# Changing an antibody Fv against a bacterial DUF4287 protein

The target is a bacterial DUF4287 domain-containing protein, and the sequence used may be just one domain of it. The site is mostly helical, with exposed tryptophans, several polar and basic side chains, and a few loop residues.

Target sequence: MKVARNLSDETIKNKTGKSTDEWNKIIEDFGSKNHTEIAKFLREKHKVNPWWAQIITNRYEWARGLRKI

Starting antibody Fv: VH: DVQLKQSGSSLVQPSQSLSVTCTVSGFSLTDYFVHWVRQSPGKGLEWLGVIDDDGITFYNAAFISRLSITKDNSKSQVFFKMNSLQARDTAIYYCARNSPDYYNDYAMLYWGQGTSVTVSS VL: DIQVTQTPSSLSASLGGKVTITCKTSQDVYGYLAWYQHKPGKGPRLLIHYSSTLEPGIPSRFSGSGSGRDYSFSISNLEPEDIATYYCLQYVPPLTFGGGTKLEIK

Co-folded model of the target and the binder:
């Protein structure tokens, strides 16, 4: 599965305060598979900026096999 | 009041590097992202990359091996450098600021005037 | 990366008429699609963001619609100042412009 270029998990944790695994668990507990709902949840409940909310949502979707080439 | 002012036009020899400075006013680089886009006769608009509020960069895969975006927050300047230019890199290069709001769109809204770059043969 | 196919590549239309431009994406972009106007000697101008939201100050004769992988942009009541090249931009990172549509008014 593809990840964003020039982006490491260390960078995500330093920028957002949480690792990829931590974000994926938070999104699983939220319980939506809808991209827009997940991105909105990250922005509103976790104060993630819009760009990084897309990055985190995309990584979750790839990890769960929700995105295909 | 938001302005992005770019350094002037360039004539570049093949294989040389391009440097463009985007000087911003009316906002802080610690609060916004700055993107780089070029317009070429053959391909129209192409997104090249972005630097975020904390200095984290994202690049178009086609350019990542020869592109560097950096900034100096205290000088309100963003620096674009691209190496190994060829004729196909002849284009107008733009810096642009996003317009994030709390409903959360980040499309590029404010644009610099453009920097015309010609790569001589 | 997400590919964007914009059609048509050029258009010719009459003053007062209507044109429609389409962009298809290789993956769902969830409404994160913008439309830009680009004229020679000027920077691109944002017309529509989030597929259908008109930017403040843009005339209502510009409109956008679509979802998933299929997006459309229309200009009604064409005016001479609408002569330009129009681009869609999908902006689920990384960003991809469509190939553009050159509009001429006959």

Numbering runs sequentially along each chain rather than following an antibody scheme. All structures and shifts in binding here were computed, not measured.

## Round 1: heavy-chain Phe33 to Met and Tyr103 to Asn, light-chain Pro93 to Thr

Heavy-chain Phe33 (CDR-H1) lay against target Trp51, while Tyr103 (CDR-H3) grazed target Arg43. Light-chain Pro93 (CDR-L3) touched target Trp51, Gln54 and Ile55.

The variant was a far poorer predicted binder than the start. Met33 and Asn103 kept their partners, but Thr93 met target Arg5 instead. Looser packing around Trp51 may be responsible, though no change was isolated.

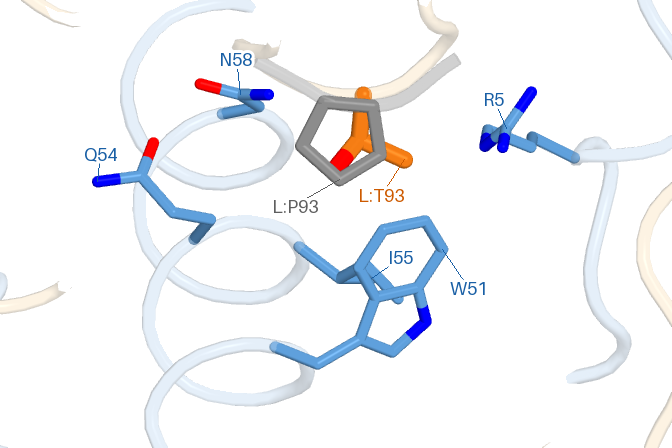
Light-chain Pro93 to Thr, old side chain gray and new orange, with target Arg5, Trp51, Gln54 and Ile55 in blue. In every panel, a dashed line is a polar contact in that particular model; only those that persist from model to model count as bonds in the text.

## Round 2: light-chain Tyr30 to Ser

This CDR-L1 tyrosine touched target His35 and Arg67, hydrogen-bonding to the latter.

The modelled interaction got much weaker, and the complex could not be placed reliably. Serine is probably too small to replace a ring here.

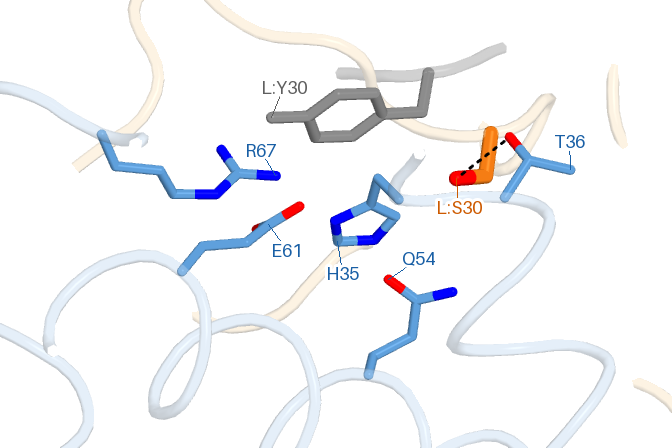
Light-chain Tyr30 to Ser, with target His35, Thr36 and Arg67.

## Round 3: heavy-chain Tyr103 to Leu

Tyr103 made only glancing contact with target Arg43.

Leucine gave a better predicted binder and was carried forward. It merely brushed target Arg43 and Pro50, so the contacts do not explain the gain.

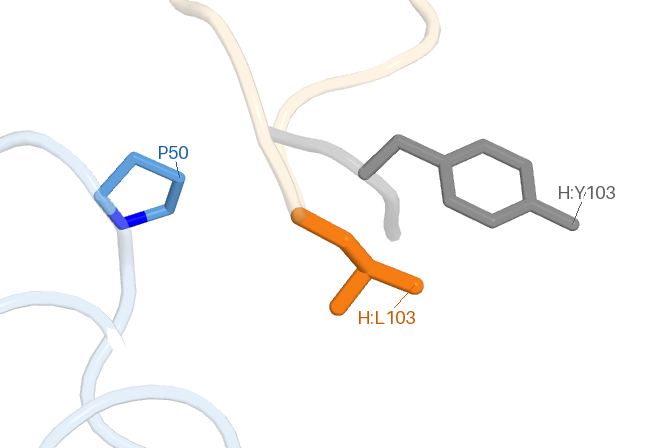
Heavy-chain Tyr103 to Leu near target Pro50, with the old binder laid onto the new pose.

## Round 4: heavy-chain Tyr102 to Pro, Asp105 to Tyr and Tyr106 to Asn

In CDR-H3, Tyr102 and Asp105 hardly reached target Pro50, while Tyr106 rested on target Pro50, Trp51 and Gln54.

The modelled interaction strengthened, and all three changes stayed. Pro102 met target Arg43, Tyr105 covered target Asn49, Pro50 and Trp51, and Asn106 touched Trp51 and hydrogen-bonded to its backbone. A ring plausibly suits that largely nonpolar patch better than aspartate, but the credit belongs to the set.

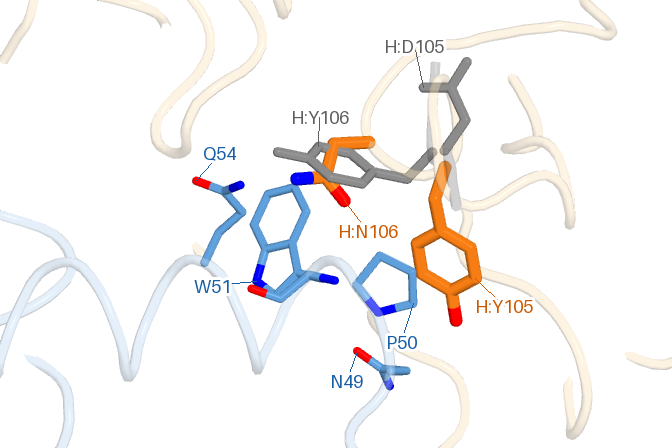
Heavy-chain Tyr106 to Asn and Asp105 to Tyr, with target Asn49, Pro50, Trp51 and Gln54.

## Round 5: heavy-chain Phe58 to Trp

Phe58 (CDR-H2) sat against target Leu7, Trp51, Trp52 and Ile55.

This was a poorer predicted binder than the best design so far. Tryptophan kept those partners and added target Asn6, but heavy-chain Asp52 lost its hydrogen bond to target Trp52. The larger ring may have displaced its neighbours.

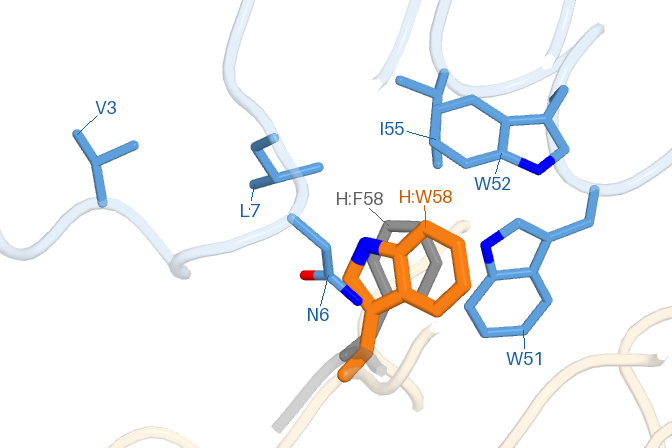
Heavy-chain Phe58 to Trp, with target Asn6, Leu7, Trp51, Trp52 and Ile55.

## Round 6: heavy-chain Phe33 to Arg

Phe33's partner was target Trp51.

The modelled interaction weakened sharply. Arginine still reached Trp51, but hydrogen bonds from heavy-chain Asp52 to target Trp52 and heavy-chain Asn106 to the Trp51 backbone disappeared. A flexible, charged side chain probably supports this region less well than a flat ring.

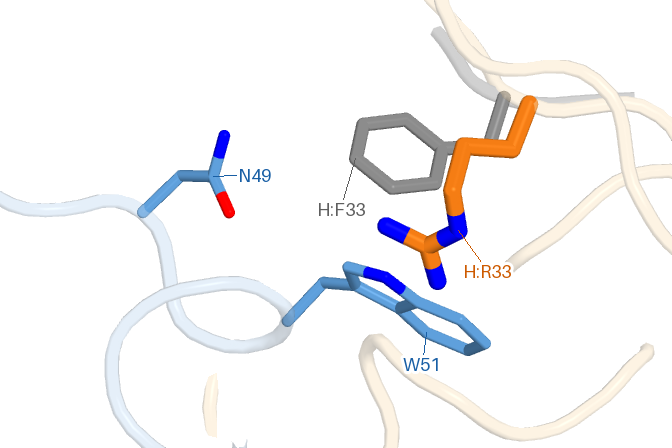
Heavy-chain Phe33 to Arg, with target Asn49 and Trp51.

## Round 7: heavy-chain Asp54 to Tyr and Pro102 to Met, light-chain Val92 to Thr

Heavy-chain Asp54 (CDR-H2) formed a salt bridge with target Lys15, and Pro102 touched target Arg43. Light-chain Val92 skimmed target Gln54.

Together these made a much poorer predicted binder. Met102 retained Arg43 and Thr92 hydrogen-bonded to target Arg67, but Tyr54 touched Lys15 without pairing its charge. That lost salt bridge is a plausible, unproven cause.

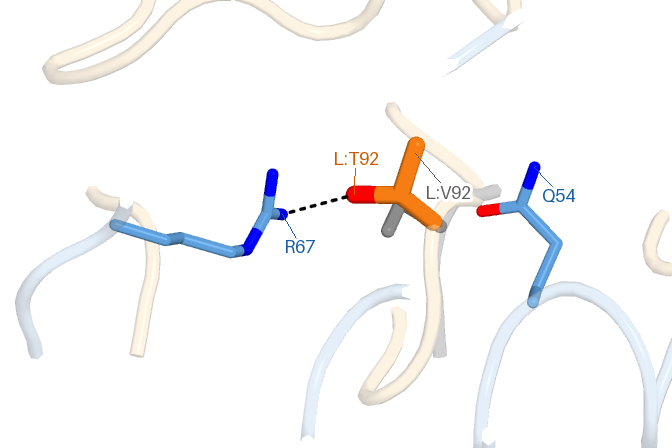
Light-chain Val92 to Thr, with target Gln54 and Arg67.

## Round 8: light-chain Gln27 to Tyr

Gln27 (CDR-L1) hydrogen-bonded to target Arg67.

The modelled interaction was essentially unchanged, so glutamine stayed. Tyrosine lay against target Arg67 and Ile69, apparently an even trade of hydrogen bonding for packing.

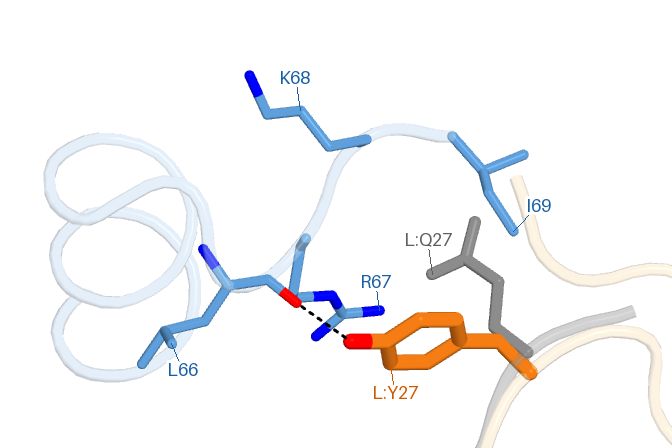
Light-chain Gln27 to Tyr, with target Arg67, Lys68 and Ile69.

## Round 9: light-chain Gln27 to Leu, Tyr30 to His, Val92 to Asn and Pro94 to Leu

Gln27 bonded to target Arg67, and Tyr30 by now rested on target His35 and Thr36. Val92 and Pro94 only brushed target Gln54 and Val3, respectively.

The combination was a better predicted binder and became the best design so far. Leu27 reached target Trp62 and Ile69, His30 kept target His35, and Leu94 met target Val3 and Trp51. Asn92 hydrogen-bonded to target His35, Gln54 and Asn58. Heavy-chain Tyr105 gained a hydrogen bond to target Asn49, while Asn106 lost its bond to the Trp51 backbone. Matching leucines to greasy patches and an amide to polar ones probably helped, though individual contributions are unknown.

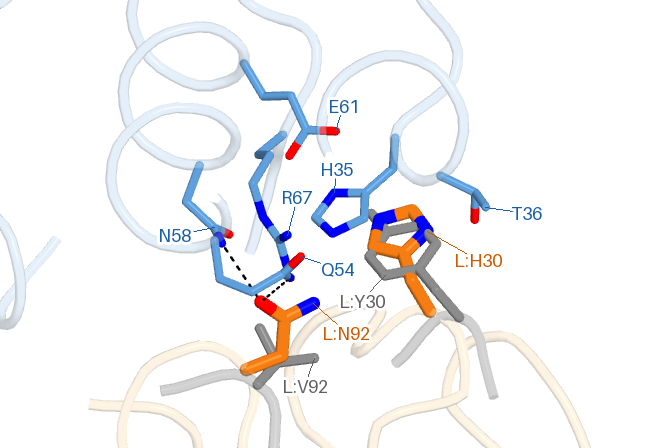
Light-chain Tyr30 to His and Val92 to Asn, with target His35, Thr36, Gln54 and Asn58.

## Round 10: heavy-chain Phe33 to Met, Phe58 to Trp and Tyr105 to Pro, light-chain Leu27 to Gln

Heavy-chain Phe33, Phe58 and Tyr105 all bordered target Trp51, with Tyr105 also bonded to target Asn49. Light-chain Leu27 covered target Trp62 and Ile69.

The modelled interaction got far weaker. Met33 still touched Trp51, but Trp58 lost target Leu7 and Ile55, Pro105 held only target Pro50, and Gln27 just grazed target Arg67 and Lys68. Several packing losses probably added up.

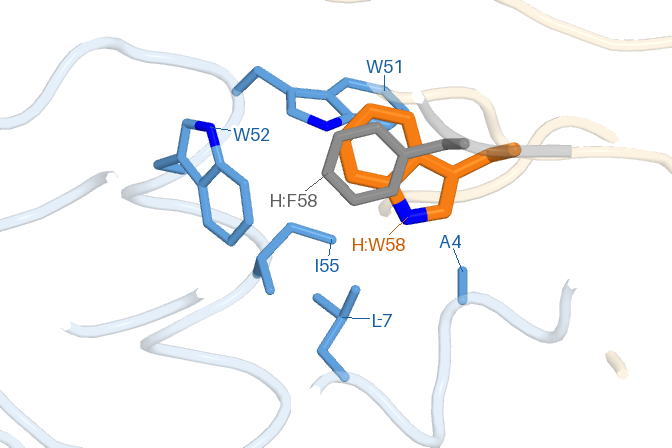
Heavy-chain Phe58 to Trp, with target Ala4, Leu7, Trp51, Trp52 and Ile55.

## Round 11: heavy-chain Asn106 to Met

Asn106 rested against target Trp51.

Methionine made a poorer predicted binder. It also reached target Gln54, but light-chain Pro93 lost target Gln54 and Ile55, and heavy-chain Tyr105 lost its bond to target Asn49. The longer side chain may have crowded them.

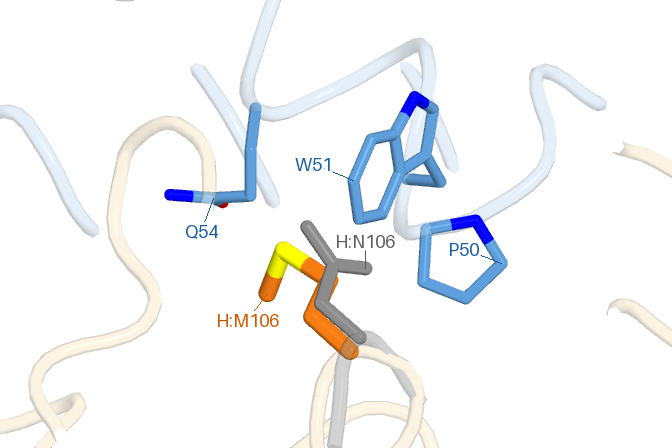
Heavy-chain Asn106 to Met, with target Pro50, Trp51 and Gln54.

## Round 12: heavy-chain Pro102 to Tyr

Pro102 lay against target Arg43 and Pro50.

Restoring tyrosine weakened the modelled interaction. Both partners remained, but hydrogen bonds rearranged, with heavy-chain Tyr105 releasing target Asn49 and light-chain Asn92 releasing target His35. Proline may help by holding the loop's shape.

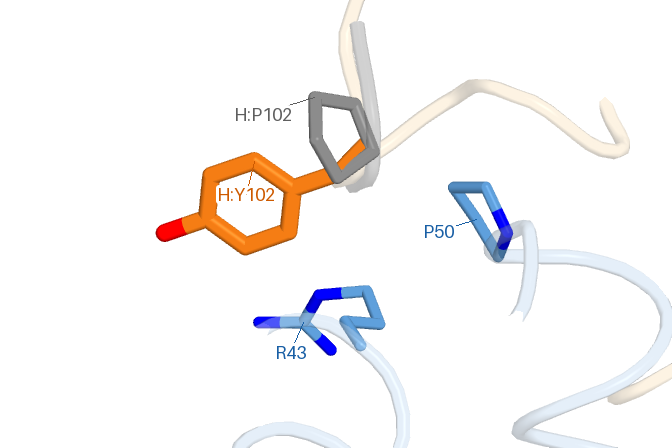
Heavy-chain Pro102 to Tyr, with target Arg43 and Pro50.

## Round 13: heavy-chain Asp52 to Met and Tyr105 to Met, light-chain His30 to Ser and Leu94 to Phe

Heavy-chain Asp52 paired with target Lys15, and Tyr105 spanned target Asn49, Pro50 and Trp51. Light-chain His30 touched target His35, and Leu94 touched target Val3 and Trp51.

The result was a far poorer predicted binder. Ser30 kept His35, Phe94 added target Leu7 and Met52 met Trp51, but Met105 retained only Pro50. Heavy-chain positions 52 and 53 both lost their salt bridges to Lys15, which likely contributed.

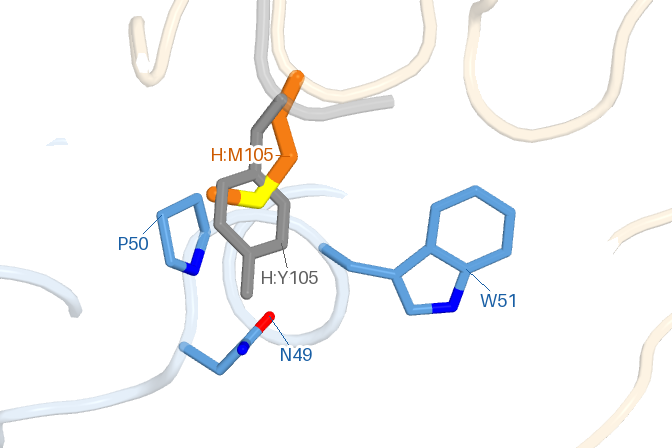
Heavy-chain Tyr105 to Met, with target Asn49, Pro50 and Trp51.

## Round 14: heavy-chain Pro102 to Gln, light-chain Asp28 to Asn and Pro93 to Phe

Heavy-chain Pro102 contacted target Arg43 and Pro50. Light-chain Asp28 bonded through its backbone to target Arg67, and Pro93 touched target Val3, Gln54 and Ile55.

The modelled interaction came out weaker. Gln102 added a hydrogen bond to Arg43, Asn28 kept the backbone bond, and Phe93 settled on target Ile55 and Asn58. Heavy-chain Tyr105 again released target Asn49. Removing both prolines may have loosened their loops.

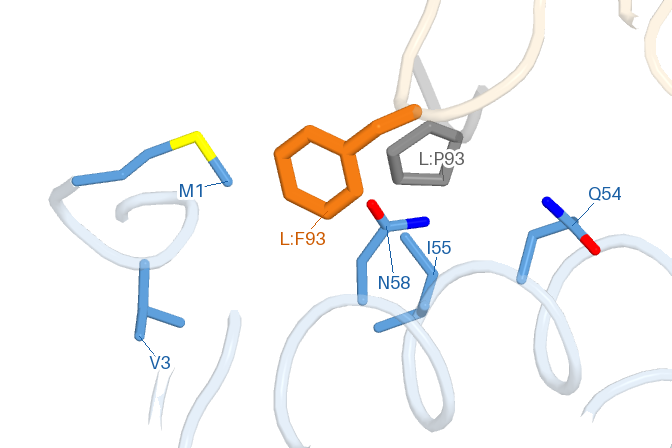
Light-chain Pro93 to Phe, with target Val3, Gln54, Ile55 and Asn58.

## Round 15: heavy-chain Phe33 to Glu and Phe58 to Tyr, light-chain His30 to Phe and Asn92 to Phe

Both heavy-chain phenylalanines touched target Trp51, with Phe58 also covering target Leu7, Trp52 and Ile55. Light-chain His30 lay on target His35, and Asn92 bonded to target His35, Gln54 and Asn58.

This was a much poorer predicted binder. Glu33 held no stable contact, and Tyr58 met only target Arg5 and Trp51. Phe30 added target Arg67, while Phe92 kept its partners without the hydrogen bonds. Mismatched polarity on both chains is a likely explanation.

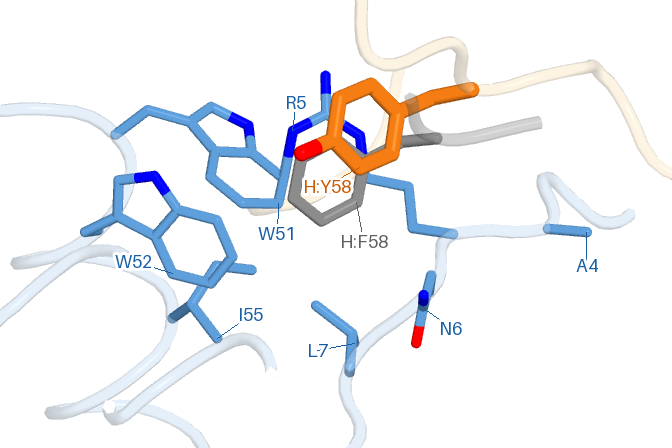
Heavy-chain Phe58 to Tyr, with target Arg5, Leu7, Trp51, Trp52 and Ile55.

## The resulting design and what the target wants

The round 9 design, which included the changes from rounds 3 and 4, was the overall best. It was a far better predicted binder than the start, with a confidently modelled interface.

Final sequence: VH: DVQLKQSGSSLVQPSQSLSVTCTVSGFSLTDYFVHWVRQSPGKGLEWLGVIDDDGITFYNAAFISRLSITKDNSKSQVFFKMNSLQARDTAIYYCARNSPDPLNYNAMLYWGQGTSVTVSS VL: DIQVTQTPSSLSASLGGKVTITCKTSLDVHGYLAWYQHKPGKGPRLLIHYSSTLEPGIPSRFSGSGSGRDYSFSISNLEPEDIATYYCLQYNPLLTFGGGTKLEIK

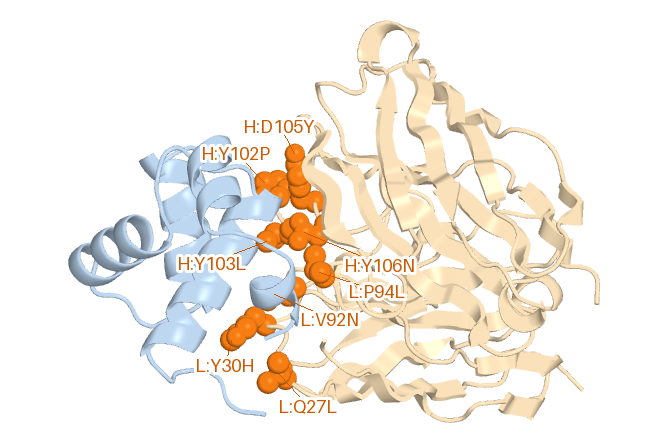
The final complex, target pale blue and binder pale orange, with side chains that differ from the start as orange spheres.

The predictions favor enclosing target Trp51 with heavy-chain Phe33, Phe58 and Tyr105 and light-chain Leu94 and Leu95. Target Lys15 appears to want the acidic run of heavy-chain Asp52, Asp53 and Asp54. In CDR-H3, the models prefer Pro102, Leu103 and a compact Asn106.

On the light chain, they favor a ring at 30 against target His35, Asn92 for the polar patch around target Gln54, and Pro93 beside it, though the evidence for the last two comes from grouped changes. Position 27 seems more tolerant.

The predictions argue against a charge at heavy-chain 33, a larger ring at heavy-chain 58, serine at light-chain 30, and giving up the Lys15 salt bridges. Extra contacts at one position often came with losses nearby, so the models favor side chains that fit without disturbing their neighbours.